# Changing a nanobody's interface with a DUF3572 family protein

Target, a DUF3572 family protein from Lichenihabitans: MTKRPDMRPFATRSTAGPAALRLDAEALAATILTFLAADPDRLGDFLATSGITVDSIRDAAGQPGFATGILTFLASRDDLILELAAQERWRPEDLGTALVRLEGDRGWDGA

Starting nanobody, numbered sequentially like the target: QVQLQESGGGLVQAGGSLRLSCAASGRTISDYTMGWFRQAPGKEREFVAAIGPTGVWTYDADSVKGRFAISRDNAKNTVYLQMNSLKPEDTAVYYCAARLVSPRGSGTPPEVYWGQGTQVTVSS

The two are predicted to dock like this:
Amino acid sequence: MTKRPDMRPFATRSTAGPAALRLDAEALAATILTFLAADPDRLGDFLATSGITVDSIRDAAGQPGFATGILTFLASRDDLILELAAQERWRPEDLGTALVRLEGDRGWDGA
Amino acid sequence: QVQLQESGGGLVQAGGSLRLSCAASGRTISDYTMGWFRQAPGKEREFVAAIGPTGVWTYDADSVKGRFAISRDNAKNTVYLQMNSLKPEDTAVYYCAARLVSPRGSGTPPEVYWGQGTQVTVSS
Repeated sequence: MTKRPDMRPFATRSTAGPAALRLDAEALAATILTFLAADPDRLGDFLATSGITVDSIRDAAGQPGFATGILTFLASRDDLILELAAQERWRPEDLGTALVRLEGDRGWDGA
Repeated sequence: QVQLQESGGGLVQAGGSLRLSCAASGRTISDYTMGWFRQAPGKEREFVAAIGPTGVWTYDADSVKGRFAISRDNAKNTVYLQMNSLKPEDTAVYYCAARLVSPRGSGTPPEVYWGQGTQVTVSS
């Protein structure tokens, strides 16, 4: 139990696009997971790509590297970027920028 | 598998411009996230810029923001790096990279393919 008191999920549903740019990797990953889970085809694509099963998704979501994995997945899917950005009223460019910035080195490290 | 070949490097005076090209062969790159990296002698490889598969988004490292622009032409299977306002500290070998996410088991990192590099030298 190590959550800091000032980590706030309320930054979602902000009327300003800068809110997406201020989300940390875990908050953005949670937003993406909710978006994917709302549509069986979206969720199925992510699970198939990442090797995660429906039965294991809760356990996988708690593991190190899950946030990077889902950010990298979405960064590879411009169609889903456009859909999520429209839903959240973000500019697609700002969402893509946030994805790459928050991925860090692990998104390009094949080791 | 995809093969990447960079071109367009060379010697340029500070303040000048260059445009690098990265030609891909073997597979179309339209499903790949593409990136540019650079490595100066004795330093670790440094991220420069990335672009999504259809160009909906781009991202530039802070060290080059406002000066460099990544772009792609999927019909030509090619990615570009426009470099403006060059500085001596931009001197490096520049590498193109292609990233594919889709095939893997649990915990497997993305596949990343690298070009051979092109030298950029910026004189003061």

Every structure and effect described here was computed, and none has been confirmed by experiment.

## Facing the target's D78 and E103

Step 1 introduced P53L/Y59L/R99D, and the binder was predicted to bind the target far worse. In CDR2, P53 had rested against target S76 and D78, and Y59 against target T97, V100 and R101. In CDR3, R99 had formed a salt bridge with target E103, hydrogen-bonded to the backbone of target G107 and leaned on target W108. The variant could not be placed reliably. An aspartate facing E103 would plausibly turn attraction into repulsion, although its effect was not isolated. The starting design remained the incumbent, the best so far and the basis for the next step.

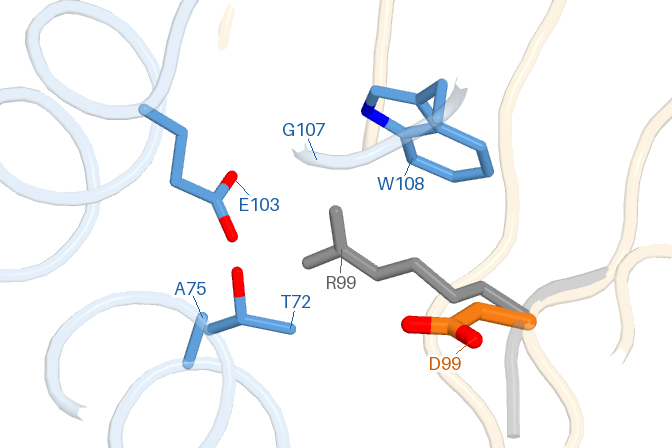
R99D laid onto the earlier pose, with the old side chain in gray, the new one in orange and target residues, including E103, G107 and W108, in blue. Each close-up shows one of several predicted models, with close polar atoms joined by dashes; only those that persist from model to model count as bonds in the text.

Following T54H/W57N in step 2, predicted binding was greatly reduced. Both CDR2 residues had hydrogen-bonded to target D78, and W57 had also covered target G96 and V100. No trustworthy complex emerged. Asparagine offers little of tryptophan's nonpolar surface, and histidine may have been too bulky to reproduce threonine's fit. The pair was dropped.

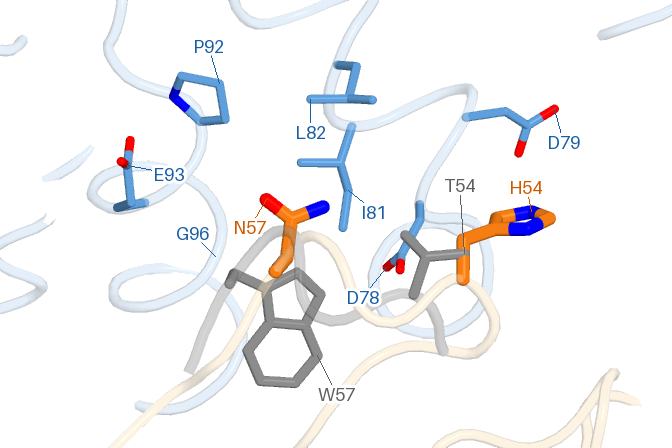
W57N and T54H with target residues including D78, E93 and G96.

In step 3, the T108I variant's modelled engagement with the target faded. Neither threonine nor isoleucine held a consistent contact from this CDR3 position. Elsewhere, binder F47 reached target V100 and binder V112 reached target G110, while binder P53 and T54 stopped nestling against target D78. The replacement's own contacts did not explain the decline, and it was set aside.

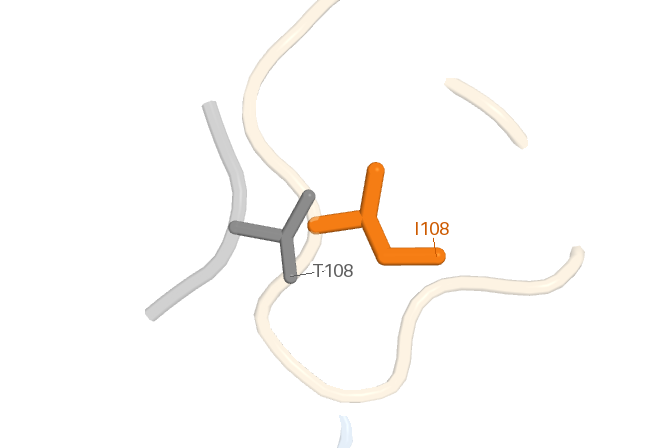
T108I, with no target residue near enough to draw.

With G52K in step 4, the binder was expected to bind far worse. This CDR2 glycine had only grazed target D78, and the variant had no dependable binding position. Lysine beside an aspartate looks attractive, but glycine often occupies places with no room for a side chain, or allows an unusual backbone turn. Either could explain the result, and G52 stayed.

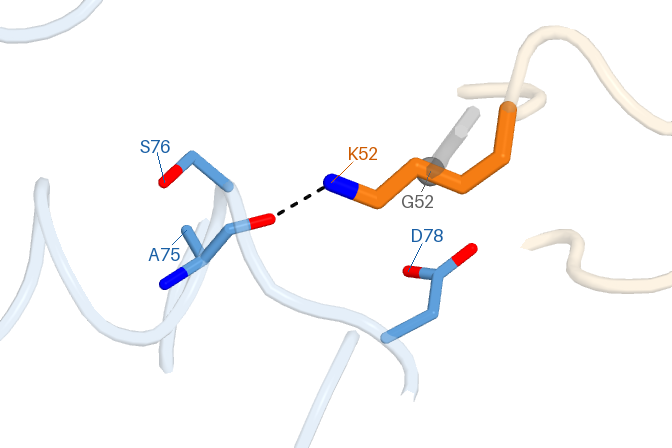
G52K beside target A75, S76 and D78.

## CDR3 and the neighbouring loops

Following P110V in step 5, predicted binding was enhanced. The CDR3 proline had brushed target T72 and G110, and valine added equally faint contact with target G107 and A111. Meanwhile, binder T54 lost some close contact with target D78, and binder W57 lost its hydrogen bond to that residue. These contacts hardly explained the gain, though removing proline's ring may have let the loop settle more comfortably. This variant became the incumbent.

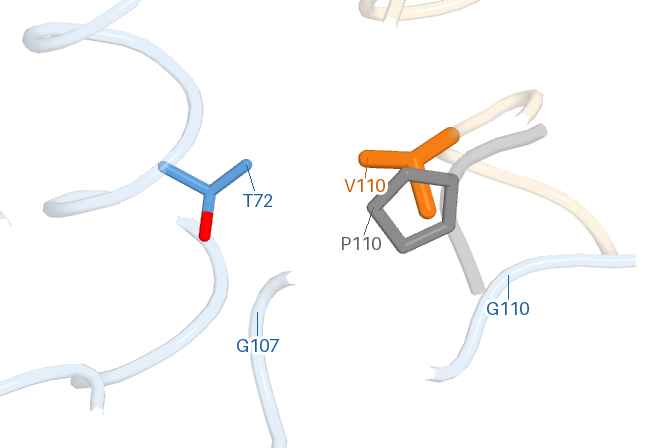
P110V near target T72, G107 and G110.

In step 6, the G35N/P53K/S106N variant's computed engagement fell sharply. G35 in CDR1 had skimmed target W108, P53 had lain against target S76, and S106 in CDR3 had lacked a regular partner. With no credible complex to inspect, the loss could not be assigned to any one replacement, and none was kept.

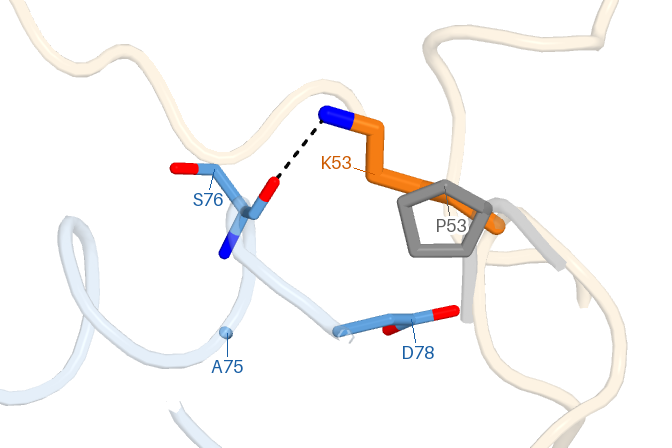
P53K near target A75, S76 and D78.

When L100T was made in step 7, the binder was predicted to bind far worse. The CDR3 leucine had made no lasting contact with the target, and threonine merely grazed target S76. However, binder W57 lost a hydrogen bond to the backbone of target A75, and binder V101 left target T72. Leucine probably supported the loops from within, showing how a residue can matter without touching the target. It was retained.

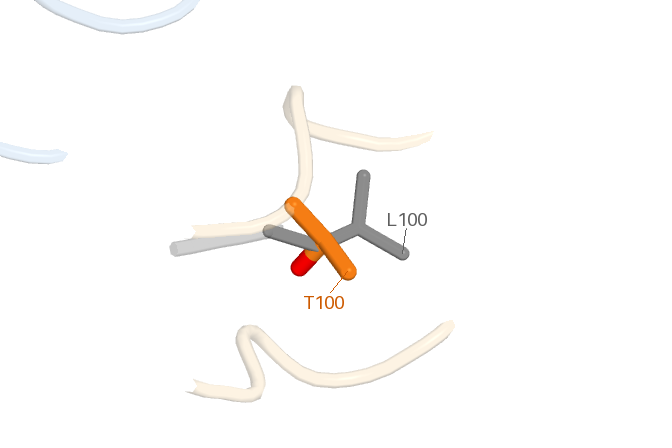
L100T, with no target residue within drawing range.

## Around the target's W108

Following G35R/Y59L in step 8, predicted binding was essentially unaltered. Where glycine had skimmed target W108, arginine lay against it, formed salt bridges with target E103 and D105, and hydrogen-bonded to the backbone of target G104. Binder W114 also reached W108. Leucine at 59 kept target T97 and V100 but let go of R101, while binder P53 left target S76 and binder W57 left target A75. A positive charge suited this acidic patch, but the gains and losses apparently cancelled, so the incumbent stood.

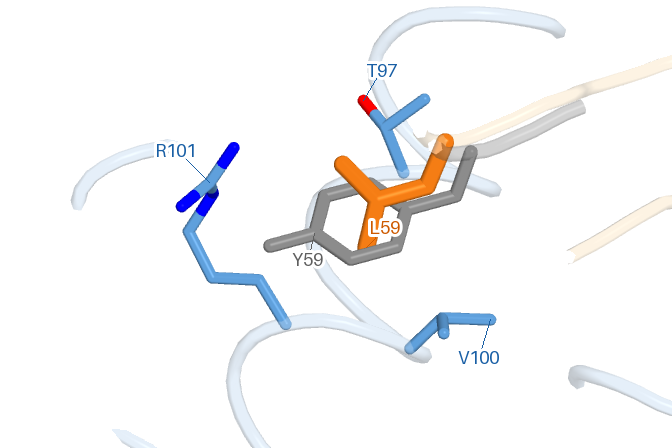
Y59L against target T97, V100 and R101.

In step 9, the M34L/R99Q/V112I variant's modelled engagement weakened greatly. Positions 34 in CDR1 and 112 in CDR3 kept their respective faint and firm contacts with target W108. Glutamine at 99 also stayed against W108, but lost arginine's salt bridge to target E103, its hydrogen bond to target G107 and its contact with target T72. The binder moved, and new hydrogen bonds from its T33 and W57 did not compensate. The missing charge was the likeliest cause, though untested alone, and the set was discarded.

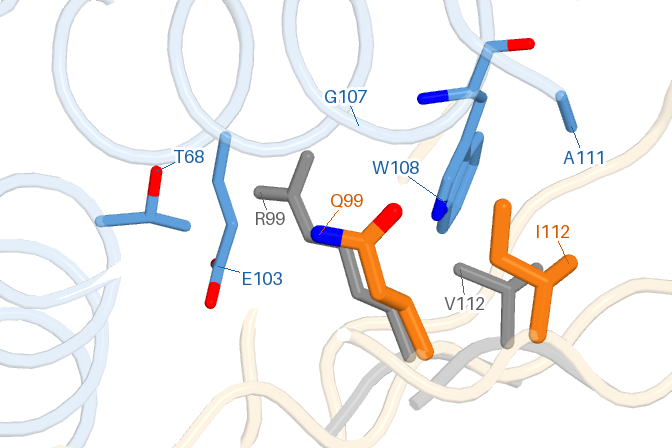
R99Q and V112I with target E103, G107 and W108, the old binder laid onto the new pose.

With A97Y in step 10, the binder was expected to bind far worse. Alanine, at the base of CDR3, had sat directly against target W108, and the tyrosine variant found no convincing placement. The small methyl group probably left room for the target's tryptophan, which a tyrosine ring would crowd. A97 stayed.

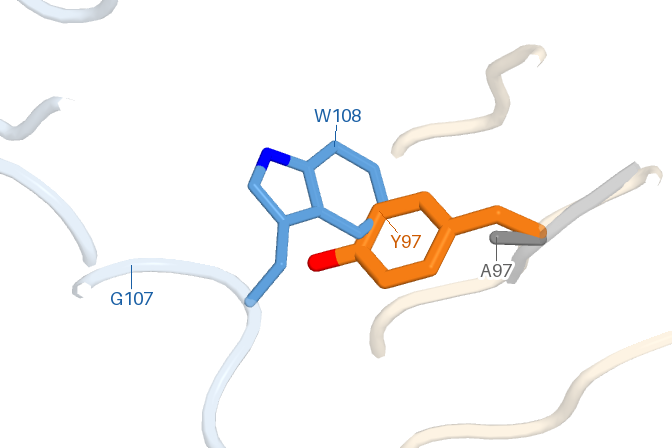
A97Y laid onto the earlier pose beside target G107 and W108.

## The loops along the target's helices

Following T33V/S106G/T108I in step 11, predicted binding was enhanced. Valine at 33 in CDR1 kept threonine's contact with target W108 and added target S76, while position 106 remained out of contact. At 108, threonine had just grazed target A111, but isoleucine settled among target F46, S50, I52, G69 and I70, a largely nonpolar patch suited to it. Binder V56 gained target P92, and binder V101 left target S76.

T108I alone had lowered predicted binding in step 3, so its effect seemingly depended on context. Perhaps V110 or the flexible G106 let the loop reach this patch. All three replacements entered the incumbent.

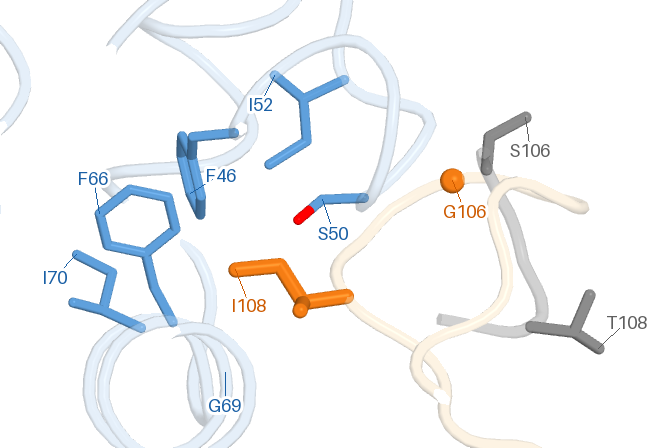
T108I and S106G with target residues including F46, I52 and I70, the old binder laid onto the new pose.

In step 12, the R99F/S102R variant's computed engagement dropped steeply. R99 had still tied CDR3 to target E103, G107 and W108, whereas S102 had only brushed target T49. No reliable complex was obtained. Phenylalanine could supply neither the salt bridge nor the side-chain hydrogen bond, a plausible cause, although the new arginine may also have interfered. Neither was kept.

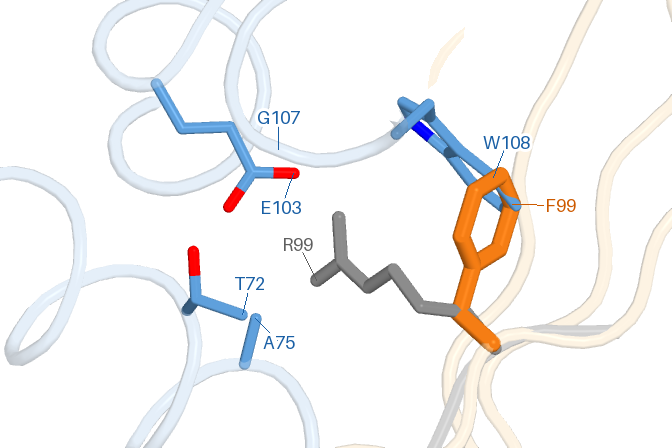
R99F laid onto the earlier pose near target E103, G107 and W108.

When P53R/S102V/E111K was made in step 13, the binder was predicted to bind about equally well. Arginine at 53 gave up proline's contact with target D78 but stayed against target S76 and hydrogen-bonded to its backbone. In CDR3, valine at 102 grazed target T49 as serine had, and lysine at 111 brushed target A111, where glutamate had lacked a partner. Binder T54 drew closer to target D78, but binder V56, V101 and I108 each lost some contact. Proline was evidently not indispensable at 53, yet the incumbent was unchanged.

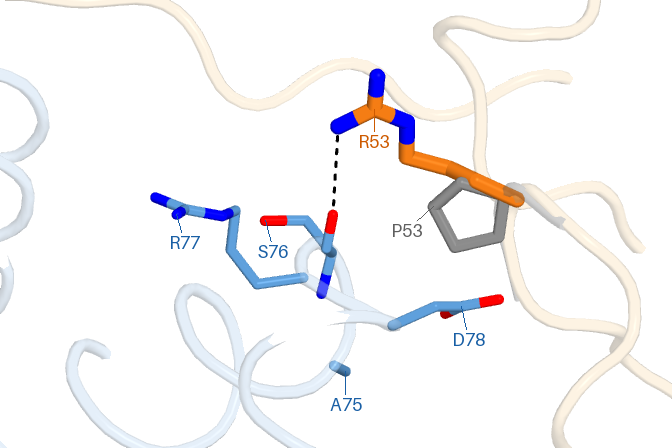
P53R beside target A75, S76, R77 and D78.

## CDR2 and the middle of CDR3

Following V56P in step 14, predicted binding was greatly reduced. The CDR2 valine had fitted against target D78, L82 and P92, whereas proline retained only a trace of contact with D78. The binder was displaced, with its P53 leaving target D78 and its W57 trading target A75 for I81 and P92. Proline probably distorted the backbone as well as removing valine's branched nonpolar surface. V56 was kept.

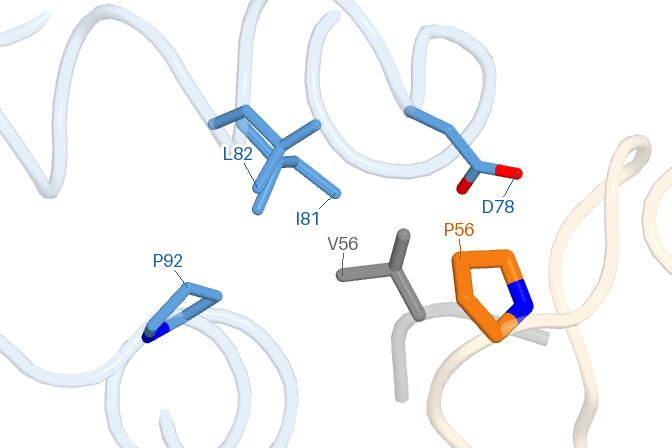
V56P near target D78, I81, L82 and P92.

In step 15, the Y59F/V101S variant's modelled engagement intensified. Phenylalanine preserved tyrosine's contacts with target T97, V100 and R101, suggesting that the hydroxyl was dispensable. In CDR3, serine exchanged valine's contacts with target T49 and T72 for a hydrogen bond to target S76, a natural pairing of small polar side chains. Binder R99 moved against target T72 and eased away from G107, while binder I108 slid from target F46 and S50 toward G65 and T68. The replacements shared the credit and joined the incumbent together.

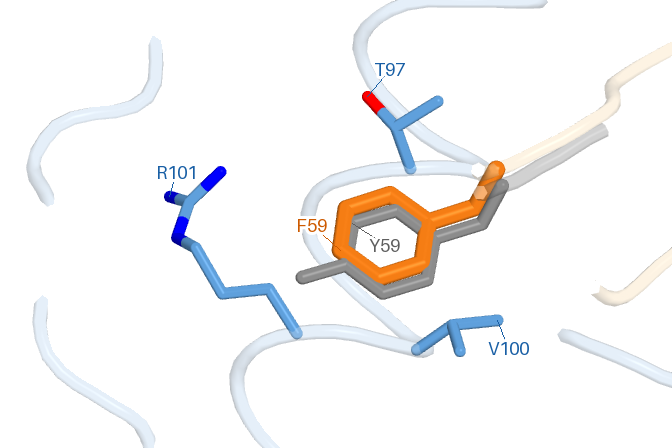
Y59F against target T97, V100 and R101.

With W57R/R99M/P109Y in step 16, the binder was expected to bind far worse. W57 had covered target A75, G96 and V100, R99 had paired with target E103, and P109 in CDR3 had fitted against target S50 and G69. The variant's placement was too uncertain to interpret. Charge on a nonpolar patch, a lost salt bridge and bulk in a tight space could each have contributed. The set was rejected.

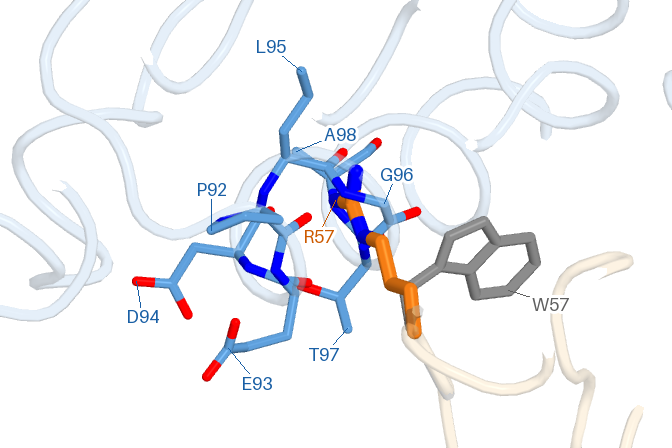
W57R laid onto the earlier pose near target residues including E93, G96 and T97.

Following F59G/V110I in step 17, predicted binding was reduced. Glycine kept only a glancing contact with target T97, losing the ring's hold on target V100 and R101. Binder D60 and D62 engaged R101 instead, through a backbone hydrogen bond and a salt bridge. Isoleucine at 110 exchanged target T72 for G107, W108 and G110, while binder I108 and P109 left target G65 and G69, respectively. The new contacts apparently could not repay the losses, and the incumbent remained.

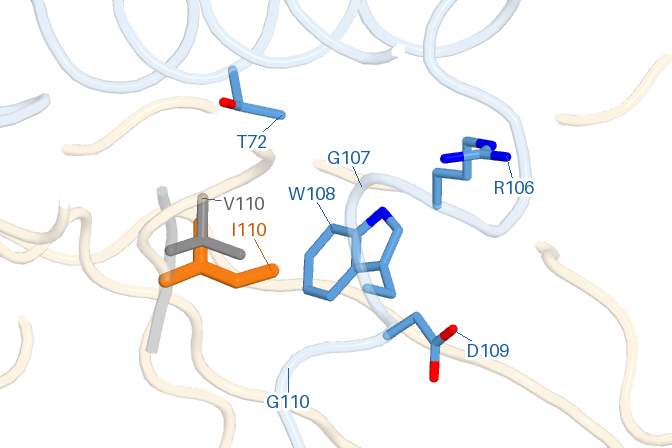
V110I near target T72, G107, W108 and G110.

In step 18, the P103S variant's computed engagement faded. Serine lay against target T49 just as the CDR3 proline had, but binder I108 lost target G65 and binder P109 lost target G69. Proline's rigidity probably helped position residues farther along the loop, and P103 stayed.

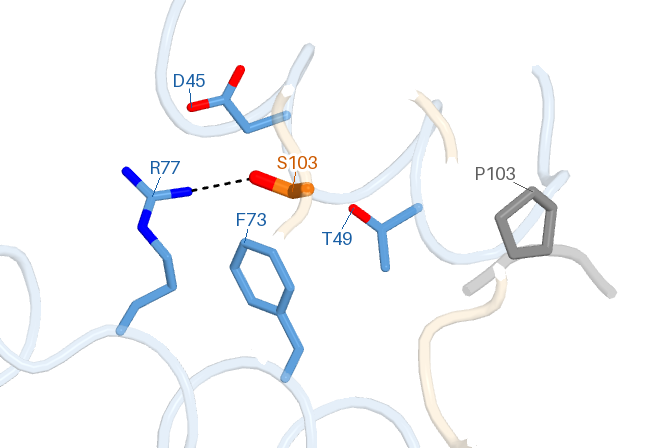
P103S near target D45, T49, F73 and R77, the old binder laid onto the new pose.

When G35K/P53I/P109K was made in step 19, the binder was predicted to bind far worse. G35 had skimmed target W108, P53 had met target S76 and D78, and P109 had met target S50 and G69. No believable complex resulted. Positions 35 and 53 had each tolerated arginine in other combinations, so size alone was a poor explanation. Losing P109's snug fit may have mattered, but the cause was unresolved and the incumbent stood.

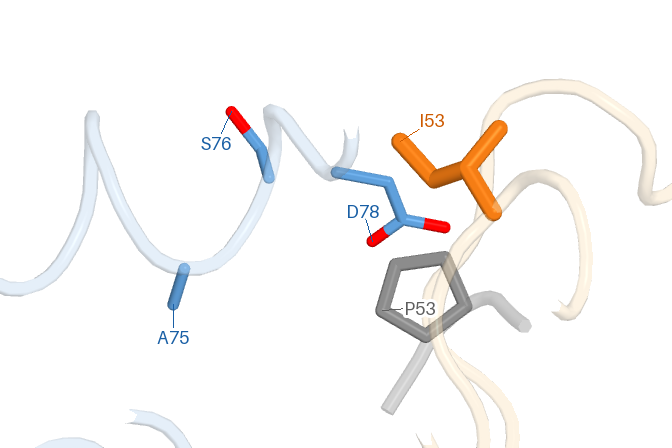
P53I beside target A75, S76 and D78.

## The interface as a whole

The best design came from step 15 and carried T33V/Y59F/V101S/S106G/T108I/P110V. Its complex was modelled with confidence, and its predicted binding was far better than that of the starting nanobody.

Final sequence: QVQLQESGGGLVQAGGSLRLSCAASGRTISDYVMGWFRQAPGKEREFVAAIGPTGVWTFDADSVKGRFAISRDNAKNTVYLQMNSLKPEDTAVYYCAARLSSPRGGGIPVEVYWGQGTQVTVSS

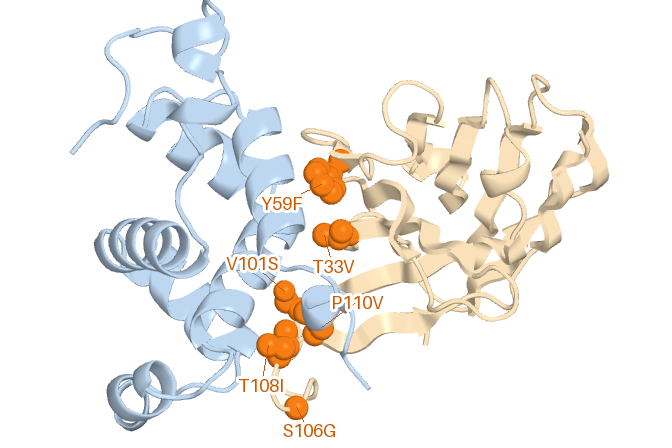
The whole final complex, with the target pale blue, the binder pale orange and the side chains that differ from the start as orange spheres.

The predictions favored a nonpolar cradle for target W108, built from binder V33, F37, a small A97 and V112. Beside it they favored binder R99, whose positive charge met target E103. Every variant lacking that arginine had far weaker predicted binding, although each also carried other replacements.

In CDR2, they favored glycine at 52, a hydrogen-bonding threonine at 54 for target D78, and a branched valine at 56 for target L82 and P92. Aromatic side chains at 57 and 59, assisted by framework F47, covered the helix around target V100. In CDR3, the favored combination was leucine at 100, a small polar serine at 101 facing target S76, prolines at 103 and 109, and nonpolar residues at 108 and 110 against the helix bearing target T68 and T72.

The predictions argued against bulky side chains at binder positions 52 and 97, proline at 56, and removing R99 or W57. They also discouraged replacing L100 or P103 with small polar residues, probably because this target needs the binder's loops held in shape.